A binder for this site on the DUF551 domain-containing protein faces two kinds of chemistry at once. Phenylalanine, isoleucine, leucine and proline offer nonpolar surface that can be hidden from water, while the loops also carry arginine, lysine and acidic side chains, whose charges need either water or a partner. Our binder is a nanobody (VHH). All structures and binding outcomes here come from a computational model judging predicted interfaces, and none is measured.

Target sequence: MSEWISVKDRLPEVRRIVLAYDAQTNDINFAFRERGSGNFVDCNSDYYLNTITHWMPLPKPPKETNDEQN

Starting nanobody: QVQLQESGGGLVQPGGSLRLSCAASGYTYDIISMNWVRQAPGEGREWVSGIITRYGVRYYADSVKGRFTIARDNVKNTLYLLMDSLKSDDTAVYYCARSRDSYIDPPYFQYWGQGTQVTVSS

The two are predicted to dock like this:
Amino acid sequence: MSEWISVKDRLPEVRRIVLAYDAQTNDINFAFRERGSGNFVDCNSDYYLNTITHWMPLPKPPKETNDEQN
Amino acid sequence: QVQLQESGGGLVQPGGSLRLSCAASGYTYDIISMNWVRQAPGEGREWVSGIITRYGVRYYADSVKGRFTIARDNVKNTLYLLMDSLKSDDTAVYYCARSRDSYIDPPYFQYWGQGTQVTVSS
Repeated sequence: MSEWISVKDRLPEVRRIVLAYDAQTNDINFAFRERGSGNFVDCNSDYYLNTITHWMPLPKPPKETNDEQN
Repeated sequence: QVQLQESGGGLVQPGGSLRLSCAASGYTYDIISMNWVRQAPGEGREWVSGIITRYGVRYYADSVKGRFTIARDNVKNTLYLLMDSLKSDDTAVYYCARSRDSYIDPPYFQYWGQGTQVTVSS
């Protein structure tokens, strides 16, 4: 995945953990959109993140590195 | 192929505790998340808790927050679910599941164990 996606262009599917970015604060959070309202929820705090401007999928691990714990 | 094997289920009284284990073997380099899912009789599958690998982010369903703890032992390649303050509603078959993506809904999970029964009754 190459780039951040604007929420104005498209939203991630609900209940998909993504990286969520707020351009005003430069904060990056692990977040998902809840079913129903579609609001972004911070995975760590469970607070709504009302000012998310961009998102991207979580990067996959490098193919040449095997992590036996995964 | 990833192989997952749950253990630690059993019969317990309300208020009791159990620790479930999920031992994994096989190649798992593209796994993004490791999860616990439960299914009560006559119900659909309900996601319980998960860890996003590489980042260690732990996440819980509202129904279990404060009572269940997910943990991971990377050396043993084992995922745990520590269940405290068990209620009759927690009675279900518990599965561990792994996913190549970050969805937290069971239809998106690619690797499943066989399940372990947890029964909470007085």

Numbering runs sequentially along each chain and follows no antibody scheme. At the start, the binder's CDR3 lies along the target loop from Glu13 to Ile17, with binder Ser102 and Ile104 making backbone hydrogen bonds. CDR2 covers target Phe30, Phe32, Leu58 and Pro61, and CDR1 reaches target Lys60 and Lys63. Each candidate is made from the best design so far, which we call the template, and is compared with it.

With tyrosine 55 to isoleucine, the binder is predicted to rank below the template. Binder Tyr55, in CDR2, rests against target Phe30, whereas the isoleucine cannot be placed reliably. We can only infer that a short, branched side chain covers this aromatic surface less well than a broad, flat one. Tyr55 stays.

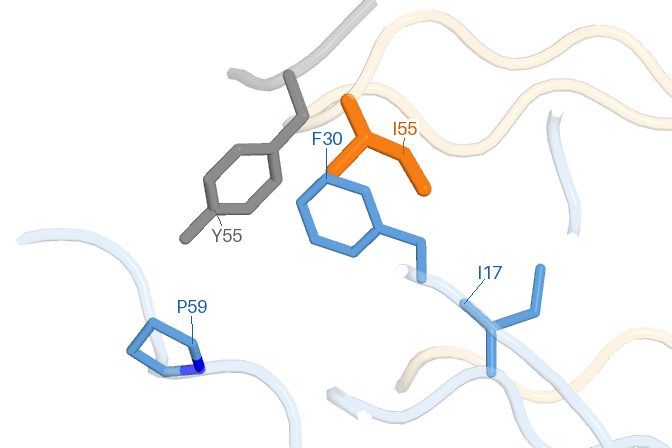
Tyrosine 55 to isoleucine near target Ile17, Phe30 and Pro59, with the old side chain gray, the new one orange and target residues blue. In every panel, a dashed line is a polar contact in that particular model; the text goes by what most predictions agree on, which may be fewer bonds.

Tyrosine 55 to tryptophan and aspartate 105 to glutamate are evaluated together, and the predicted effect on binding is neutral. In the template, binder Asp105 forms salt bridges with target Arg15 and Arg35. Neither new residue has a dependable modelled position, but an aromatic ring and a negative charge are both preserved, which may explain the tolerance. A tie leaves the template in place.

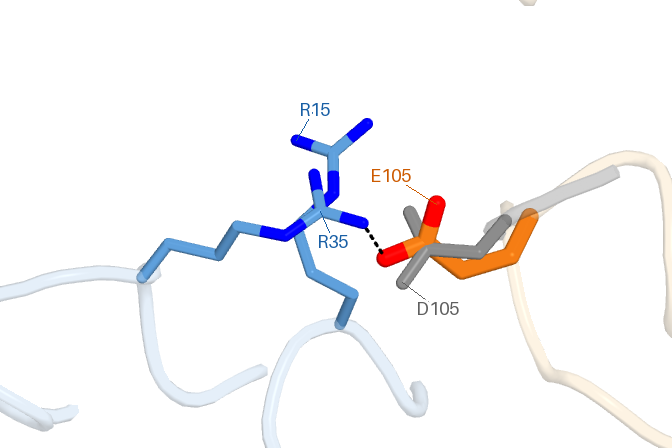
Aspartate 105 to glutamate, with target Arg15 and Arg35.

For tyrosine 103 to arginine with aspartate 105 to phenylalanine, the computed outcome is a loss of binding. Binder Tyr103 lies against target Glu13 and Arg16 and hydrogen-bonds to the former. The new geometry is uncertain, but adding a positive charge and removing an acid beside the target's arginines is plausibly costly. Neither change is kept.

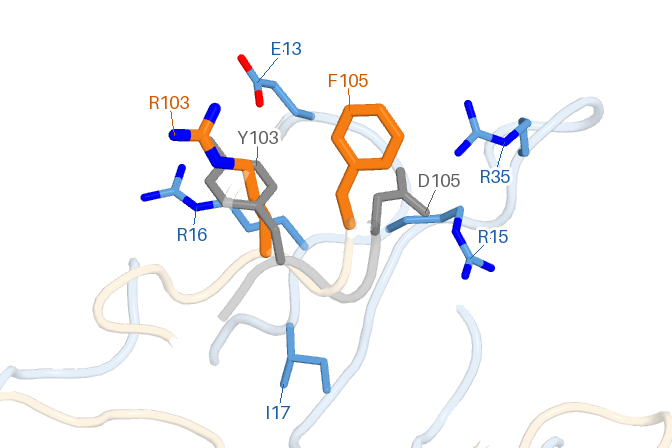
Tyrosine 103 to arginine and aspartate 105 to phenylalanine, laid onto the template's pose, with target Glu13, Arg15, Arg16 and Arg35.

After arginine 54 to tyrosine and valine 57 to tyrosine, the binder is expected to bind as before. Where Arg54 meets target Pro61, Tyr54 spans Pro59 to Pro61 and hydrogen-bonds to the Pro59 backbone. Tyr57 keeps valine's contact with target Phe30, adds Cys43 and bonds to the Asn44 backbone, while binder Ile52 loses target Ile17. The new hydrogen bonds may simply replace bonds to water. The template stands.

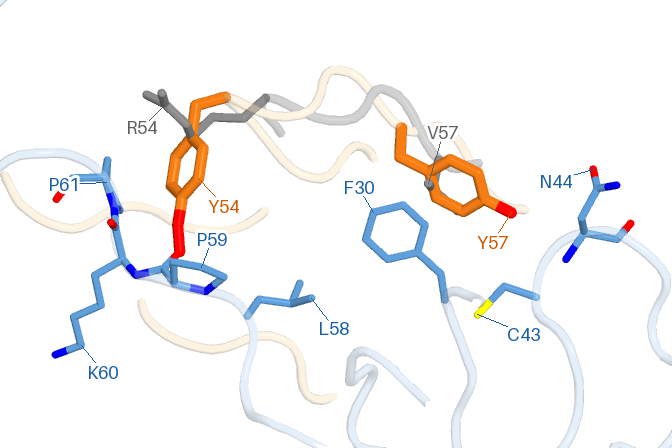
Arginine 54 and valine 57, each to tyrosine, with target Phe30, Cys43, Asn44 and Leu58 through Pro61.

Here is the prediction for tyrosine 55 to arginine with serine 102 to tryptophan: the candidate binds about the same. Trp102 keeps the backbone pairing with target Ile17, loses serine's additional hydrogen bond there, and reaches Pro61 and the Pro59 backbone. Arg55 leaves target Phe30 and only grazes Asn44. The whole binder shifts, trading contacts elsewhere, so gains and losses may cancel. We keep the template.

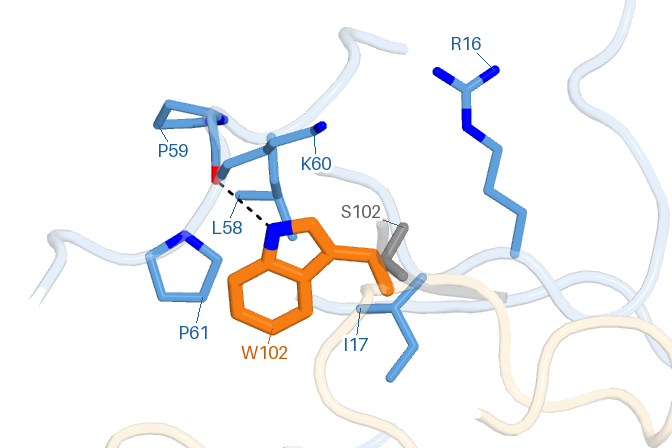
Serine 102 to tryptophan, with target Arg16, Ile17 and Leu58 through Pro61.

The expectation is that arginine 58 to phenylalanine leaves binding unchanged. Binder Arg58 only brushes target Cys43, and the phenylalanine's placement is uncertain. This side chain probably contributes little to the interface, and the change is not adopted.

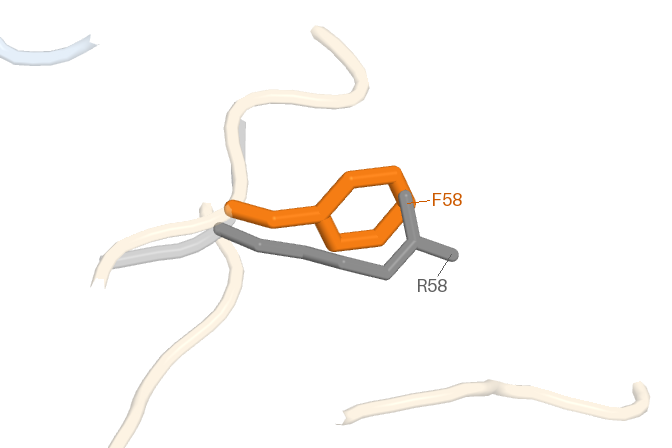
Arginine 58 to phenylalanine, with no target residue close enough to be drawn.

With tyrosine 29 to glutamate, the binder is predicted to rank alongside the template. Binder Tyr29, in CDR1, leans on target Lys63. An acid could in principle pair with that lysine, but the model settles on no arrangement that would show it. Tyr29 remains.

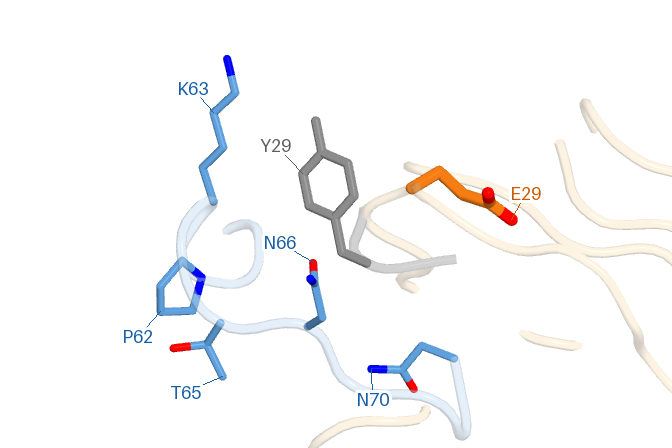
Tyrosine 29 to glutamate, laid onto the template's pose, with target Pro62, Lys63 and Asn70.

Arginine 54 to phenylalanine and tyrosine 103 to phenylalanine are evaluated as a pair, and the computed call on binding is favorable. Phe54 extends arginine's contact with target Pro61 to Pro62. Phe103 still lies against target Glu13 and Arg16, though without the hydrogen bond. Binder Tyr55 also gains target Leu58, and binder Ile104 gains target Phe32. Aromatic faces generally sit well on proline rings, but we cannot credit either change alone. This candidate becomes the template.

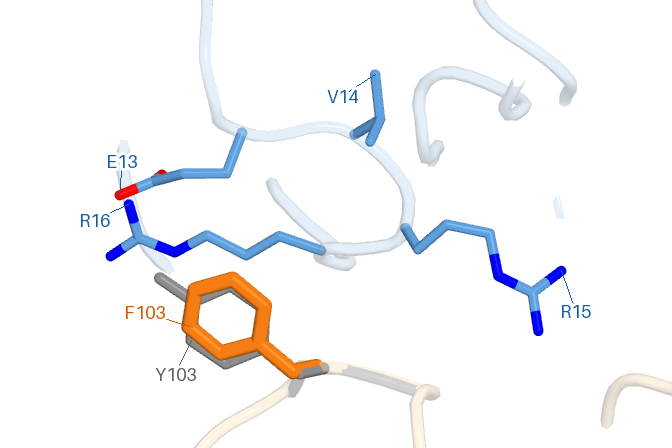
Tyrosine 103 to phenylalanine, with target Glu13 through Arg16.

The predicted outcome of isoleucine 104 to proline is a large loss of binding. Binder Ile104 hydrogen-bonds through its backbone to target Arg15 and nestles among Arg15, Ile17 and Phe32. No reliable structure emerges for the proline, but it lacks a backbone NH and restricts the chain's shape, so it probably disrupts that pairing. Ile104 stays.

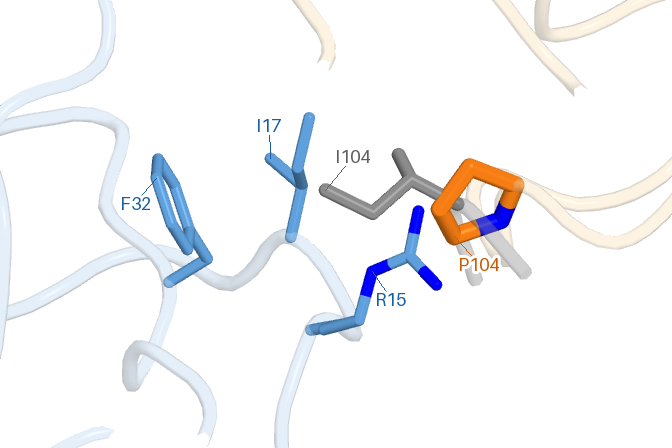
Isoleucine 104 to proline, with target Arg15, Ile17 and Phe32.

After phenylalanine 103 to glutamate and isoleucine 104 to tyrosine, the binder is expected to bind far more loosely. Neither replacement can be located with confidence. Glutamate would put a like charge near target Glu13, where the ring used to lie, and tyrosine may be too bulky for the space by target Ile17 and Phe32. Both are discarded.

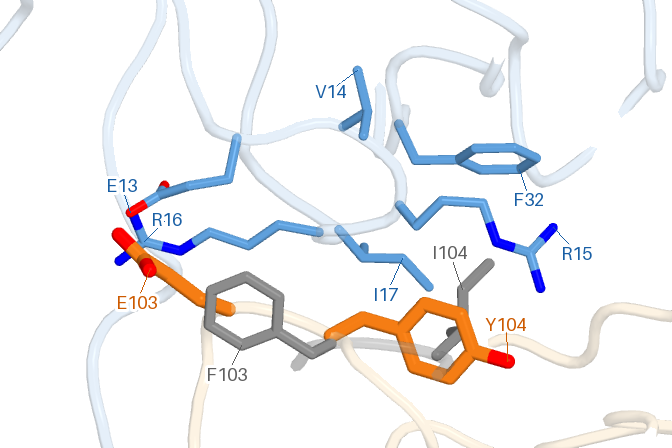
Phenylalanine 103 to glutamate and isoleucine 104 to tyrosine, laid onto the template's pose, with target Glu13 through Ile17 and Phe32.

Now take tyrosine 55 to isoleucine with serine 102 to glutamine: predicted binding is far worse. In this template Tyr55 covers target Phe30, Leu58 and Pro59, while Ser102 bonds to the target's Ile17 backbone. The isoleucine is already unfavorable alone in the starting design, and the longer glutamine may add crowding, though the candidate's geometry is unresolved. The template is unchanged.

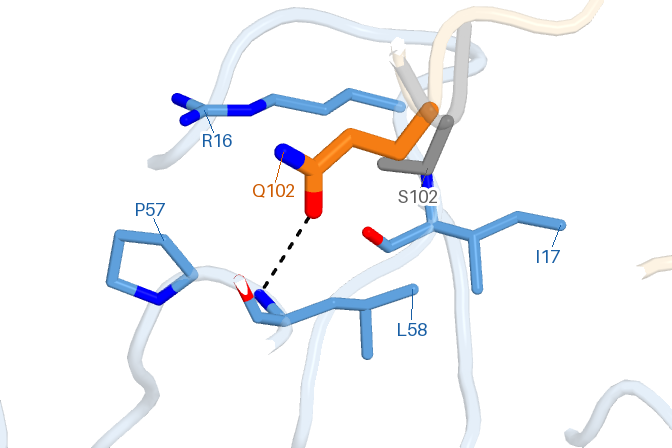
Serine 102 to glutamine, with target Arg16, Ile17, Pro57 and Leu58.

The model suggests that phenylalanine 54 to glutamate with valine 57 to glycine weakens binding. Glu54 gives up the ring's contacts with target Pro61 and Pro62 and scarcely reaches Pro59. Gly57, having no side chain, loses target Phe30. Both remove nonpolar contact, a likely reason for the result, and neither is carried forward.

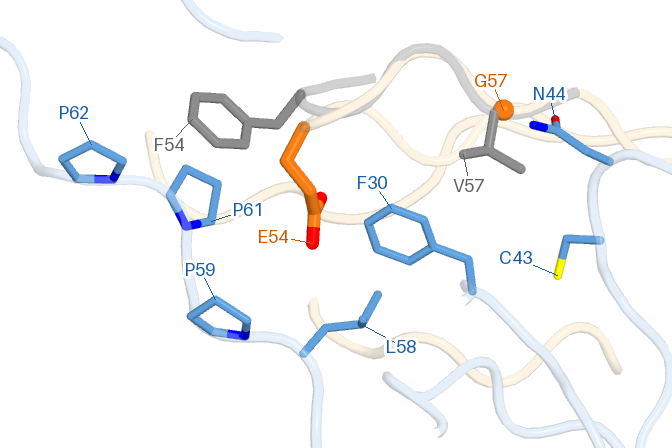
Phenylalanine 54 to glutamate and valine 57 to glycine, with target Phe30, Pro59, Pro61 and Pro62.

With isoleucine 52 to leucine, the binder is predicted to rank above the template. This CDR2 residue keeps its contacts with target Ile17 and Leu58 and now also meets Phe30. The two side chains are isomers, so the benefit probably comes from shape, with leucine branching one carbon farther from the backbone. Leu52 enters the template.

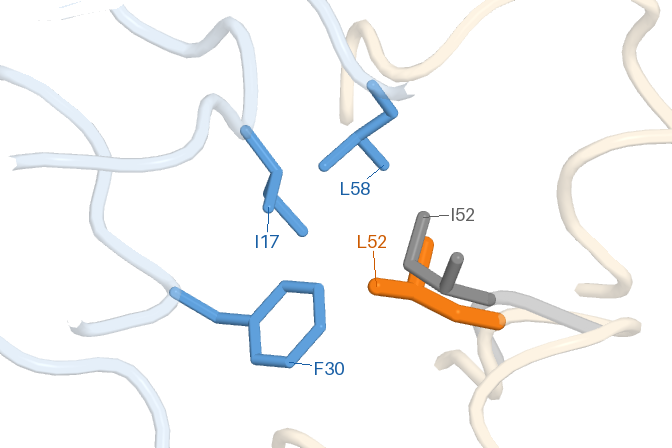
Isoleucine 52 to leucine, with target Ile17, Phe30 and Leu58.

Phenylalanine 54 to isoleucine is evaluated alone, and the predicted effect on binding is unfavorable. The side chain moves from target Pro61 to Phe30 and Pro59. Binder Tyr55 loses target Leu58 and a hydrogen bond it makes to the Pro59 backbone in this template, and binder Tyr29 loses target Lys63. Being nonpolar is apparently not enough at position 54, so we retain the ring.

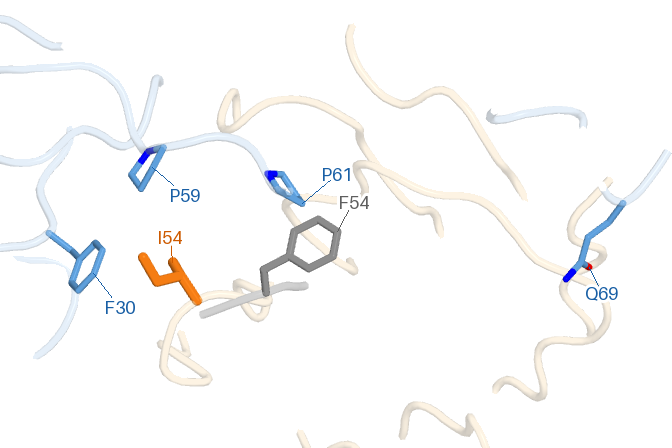
Phenylalanine 54 to isoleucine, with target Phe30, Pro59 and Pro61.

For aspartate 30 to glutamate with aspartate 105 to serine, the computed outcome is weaker binding. Binder Asp30 only skims target Pro61, and the longer glutamate reaches Lys63. Ser105, however, loses the salt bridges to target Arg15 and Arg35. The missing charge is the likelier cause, although the pair does not isolate it. Both aspartates stay.

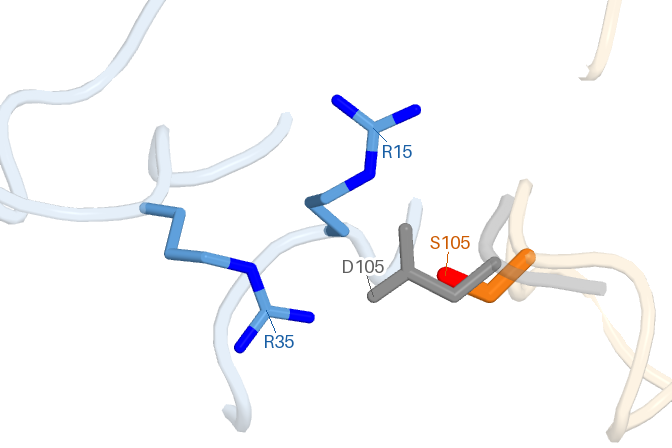
Aspartate 105 to serine, with target Arg15 and Arg35.

After isoleucine 32 to glutamate and arginine 100 to aspartate, the binder is predicted to bind far more tightly. Binder Ile32, in CDR1, touches target Lys60, and Arg100, in CDR3, just reaches it, yet neither new acid holds a lasting contact with the target. Elsewhere, binder Ile31, Val57 and Tyr59 gain target Lys60, Cys43 and Phe32 respectively, while Leu52 loses target Phe30 and Leu58, and Tyr59 loses target Ile17. These exchanges do not explain so large an effect. One possibility is that a more negative binder better suits the site's lysine and arginines at a distance. Both changes enter the template.

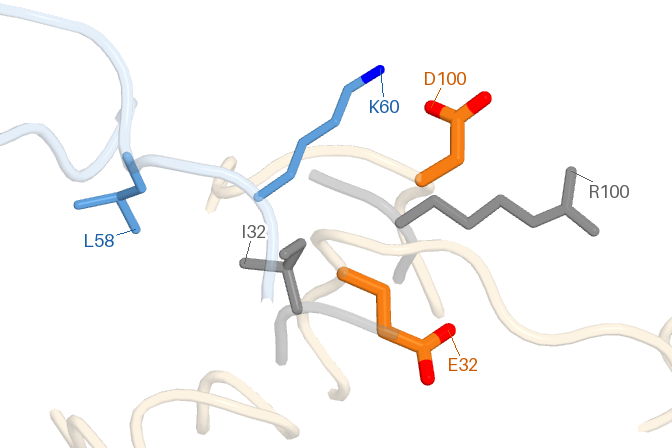
Isoleucine 32 to glutamate and arginine 100 to aspartate, with target Leu58 and Lys60.

Consider tyrosine 55 to leucine with isoleucine 104 to tryptophan: modelled binding is much worse. Neither new side chain has a trustworthy position. Leucine may fail to reproduce tyrosine's fit against target Phe30, Leu58 and Pro59, and tryptophan may crowd the backbone pairing with target Arg15. We keep neither.

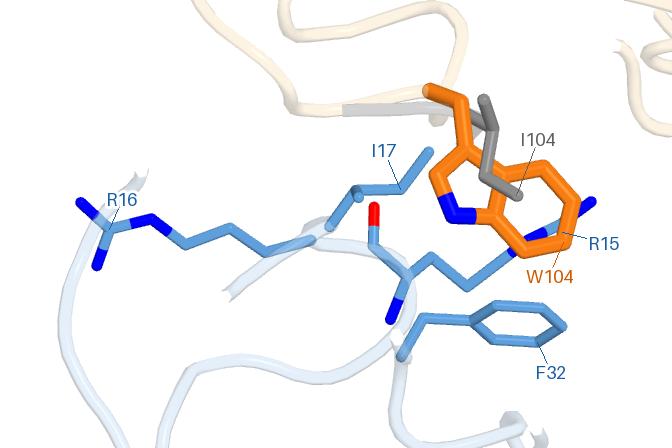
Isoleucine 104 to tryptophan, with target Arg15 through Ile17 and Phe32.

The prediction is that phenylalanine 103 to asparagine greatly weakens binding. The ring spans target Glu13 and Arg16, whereas asparagine reaches only Arg16. Charged side chains have nonpolar stems, and a small polar amide presumably covers them poorly. Phe103 stays.

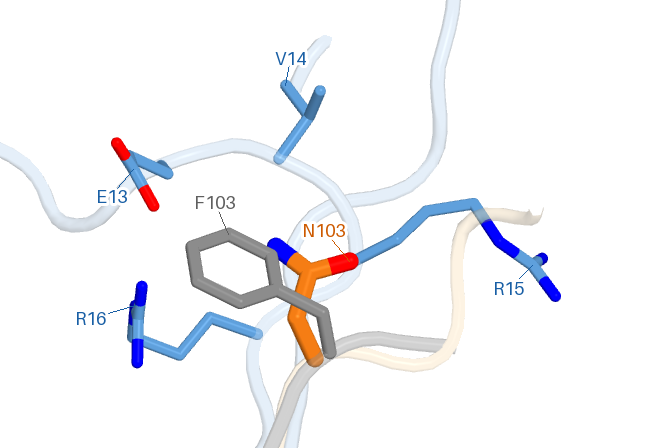
Phenylalanine 103 to asparagine, with target Glu13 through Arg16.

With leucine 52 to tryptophan and phenylalanine 103 to tryptophan, the binder is predicted to rank far below the template. Trp52 still meets target Ile17, and Trp103 still meets target Glu13 and Arg16. Binder Asp30 and Asp105 even gain salt bridges to target Lys63 and Arg15, but binder Ile31, Val57 and Tyr59 lose target Lys60, Cys43 and Val41 respectively. The contacts do not account for the size of the loss, though the extra bulk may disturb the fit. The template is retained.

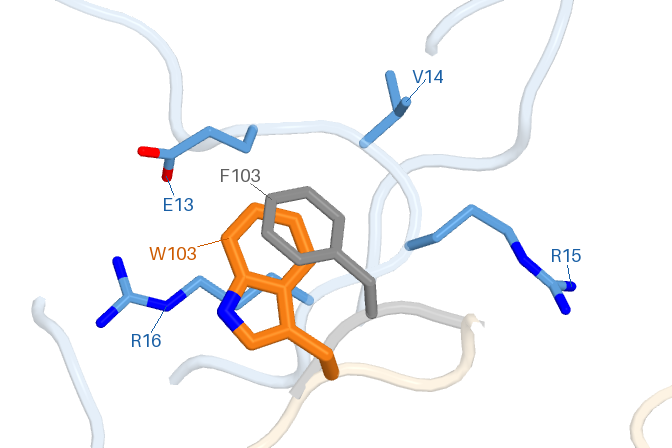
Phenylalanine 103 to tryptophan, with target Glu13 through Arg16.

The best design overall carries isoleucine 32 to glutamate, isoleucine 52 to leucine, arginine 54 to phenylalanine, arginine 100 to aspartate and tyrosine 103 to phenylalanine. It is predicted to bind far better than the starting nanobody, and its interface is modelled with confidence.

Its sequence: QVQLQESGGGLVQPGGSLRLSCAASGYTYDIESMNWVRQAPGEGREWVSGILTFYGVRYYADSVKGRFTIARDNVKNTLYLLMDSLKSDDTAVYYCARSDDSFIDPPYFQYWGQGTQVTVSS

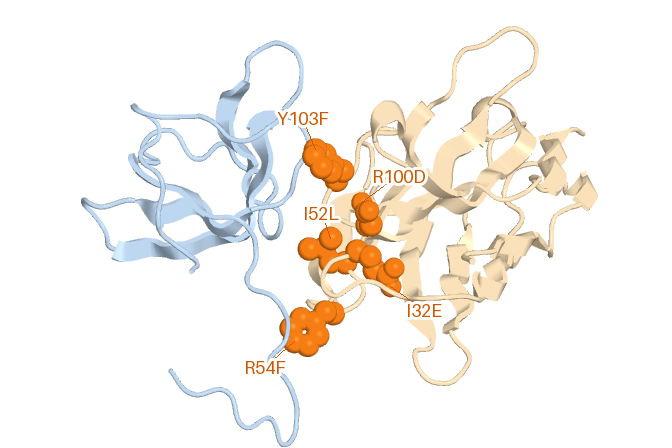
The whole final complex, with the target pale blue, the binder pale orange and side chains that differ from the start as orange spheres.

What, then, does this target want? The predictions favor a CDR3 whose backbone pairs with target Ile17 and Arg15 through binder Ser102 and Ile104. They favor phenylalanine at 103 across target Glu13 and Arg16, isoleucine at 104 against target Ile17 and Phe32, and an acid at 105 facing target Arg15 and Arg35. In CDR2 they prefer leucine at 52 beside target Ile17, phenylalanine at 54 on target Pro61, and a broad side chain such as tyrosine at 55 over target Phe30, Leu58 and Pro59. Acids at binder positions 32 and 100 are favored as a pair, even without direct partners.

The predictions argue most clearly against proline at 104, asparagine at 103 and isoleucine at 54 or 55, since each is tested alone. With less certainty, because the changes come in pairs, they also discourage a charge at 103, large rings at 104, removing the acid at 105, stripping nonpolar surface from 54 and 57, and tryptophans at 52 and 103 together.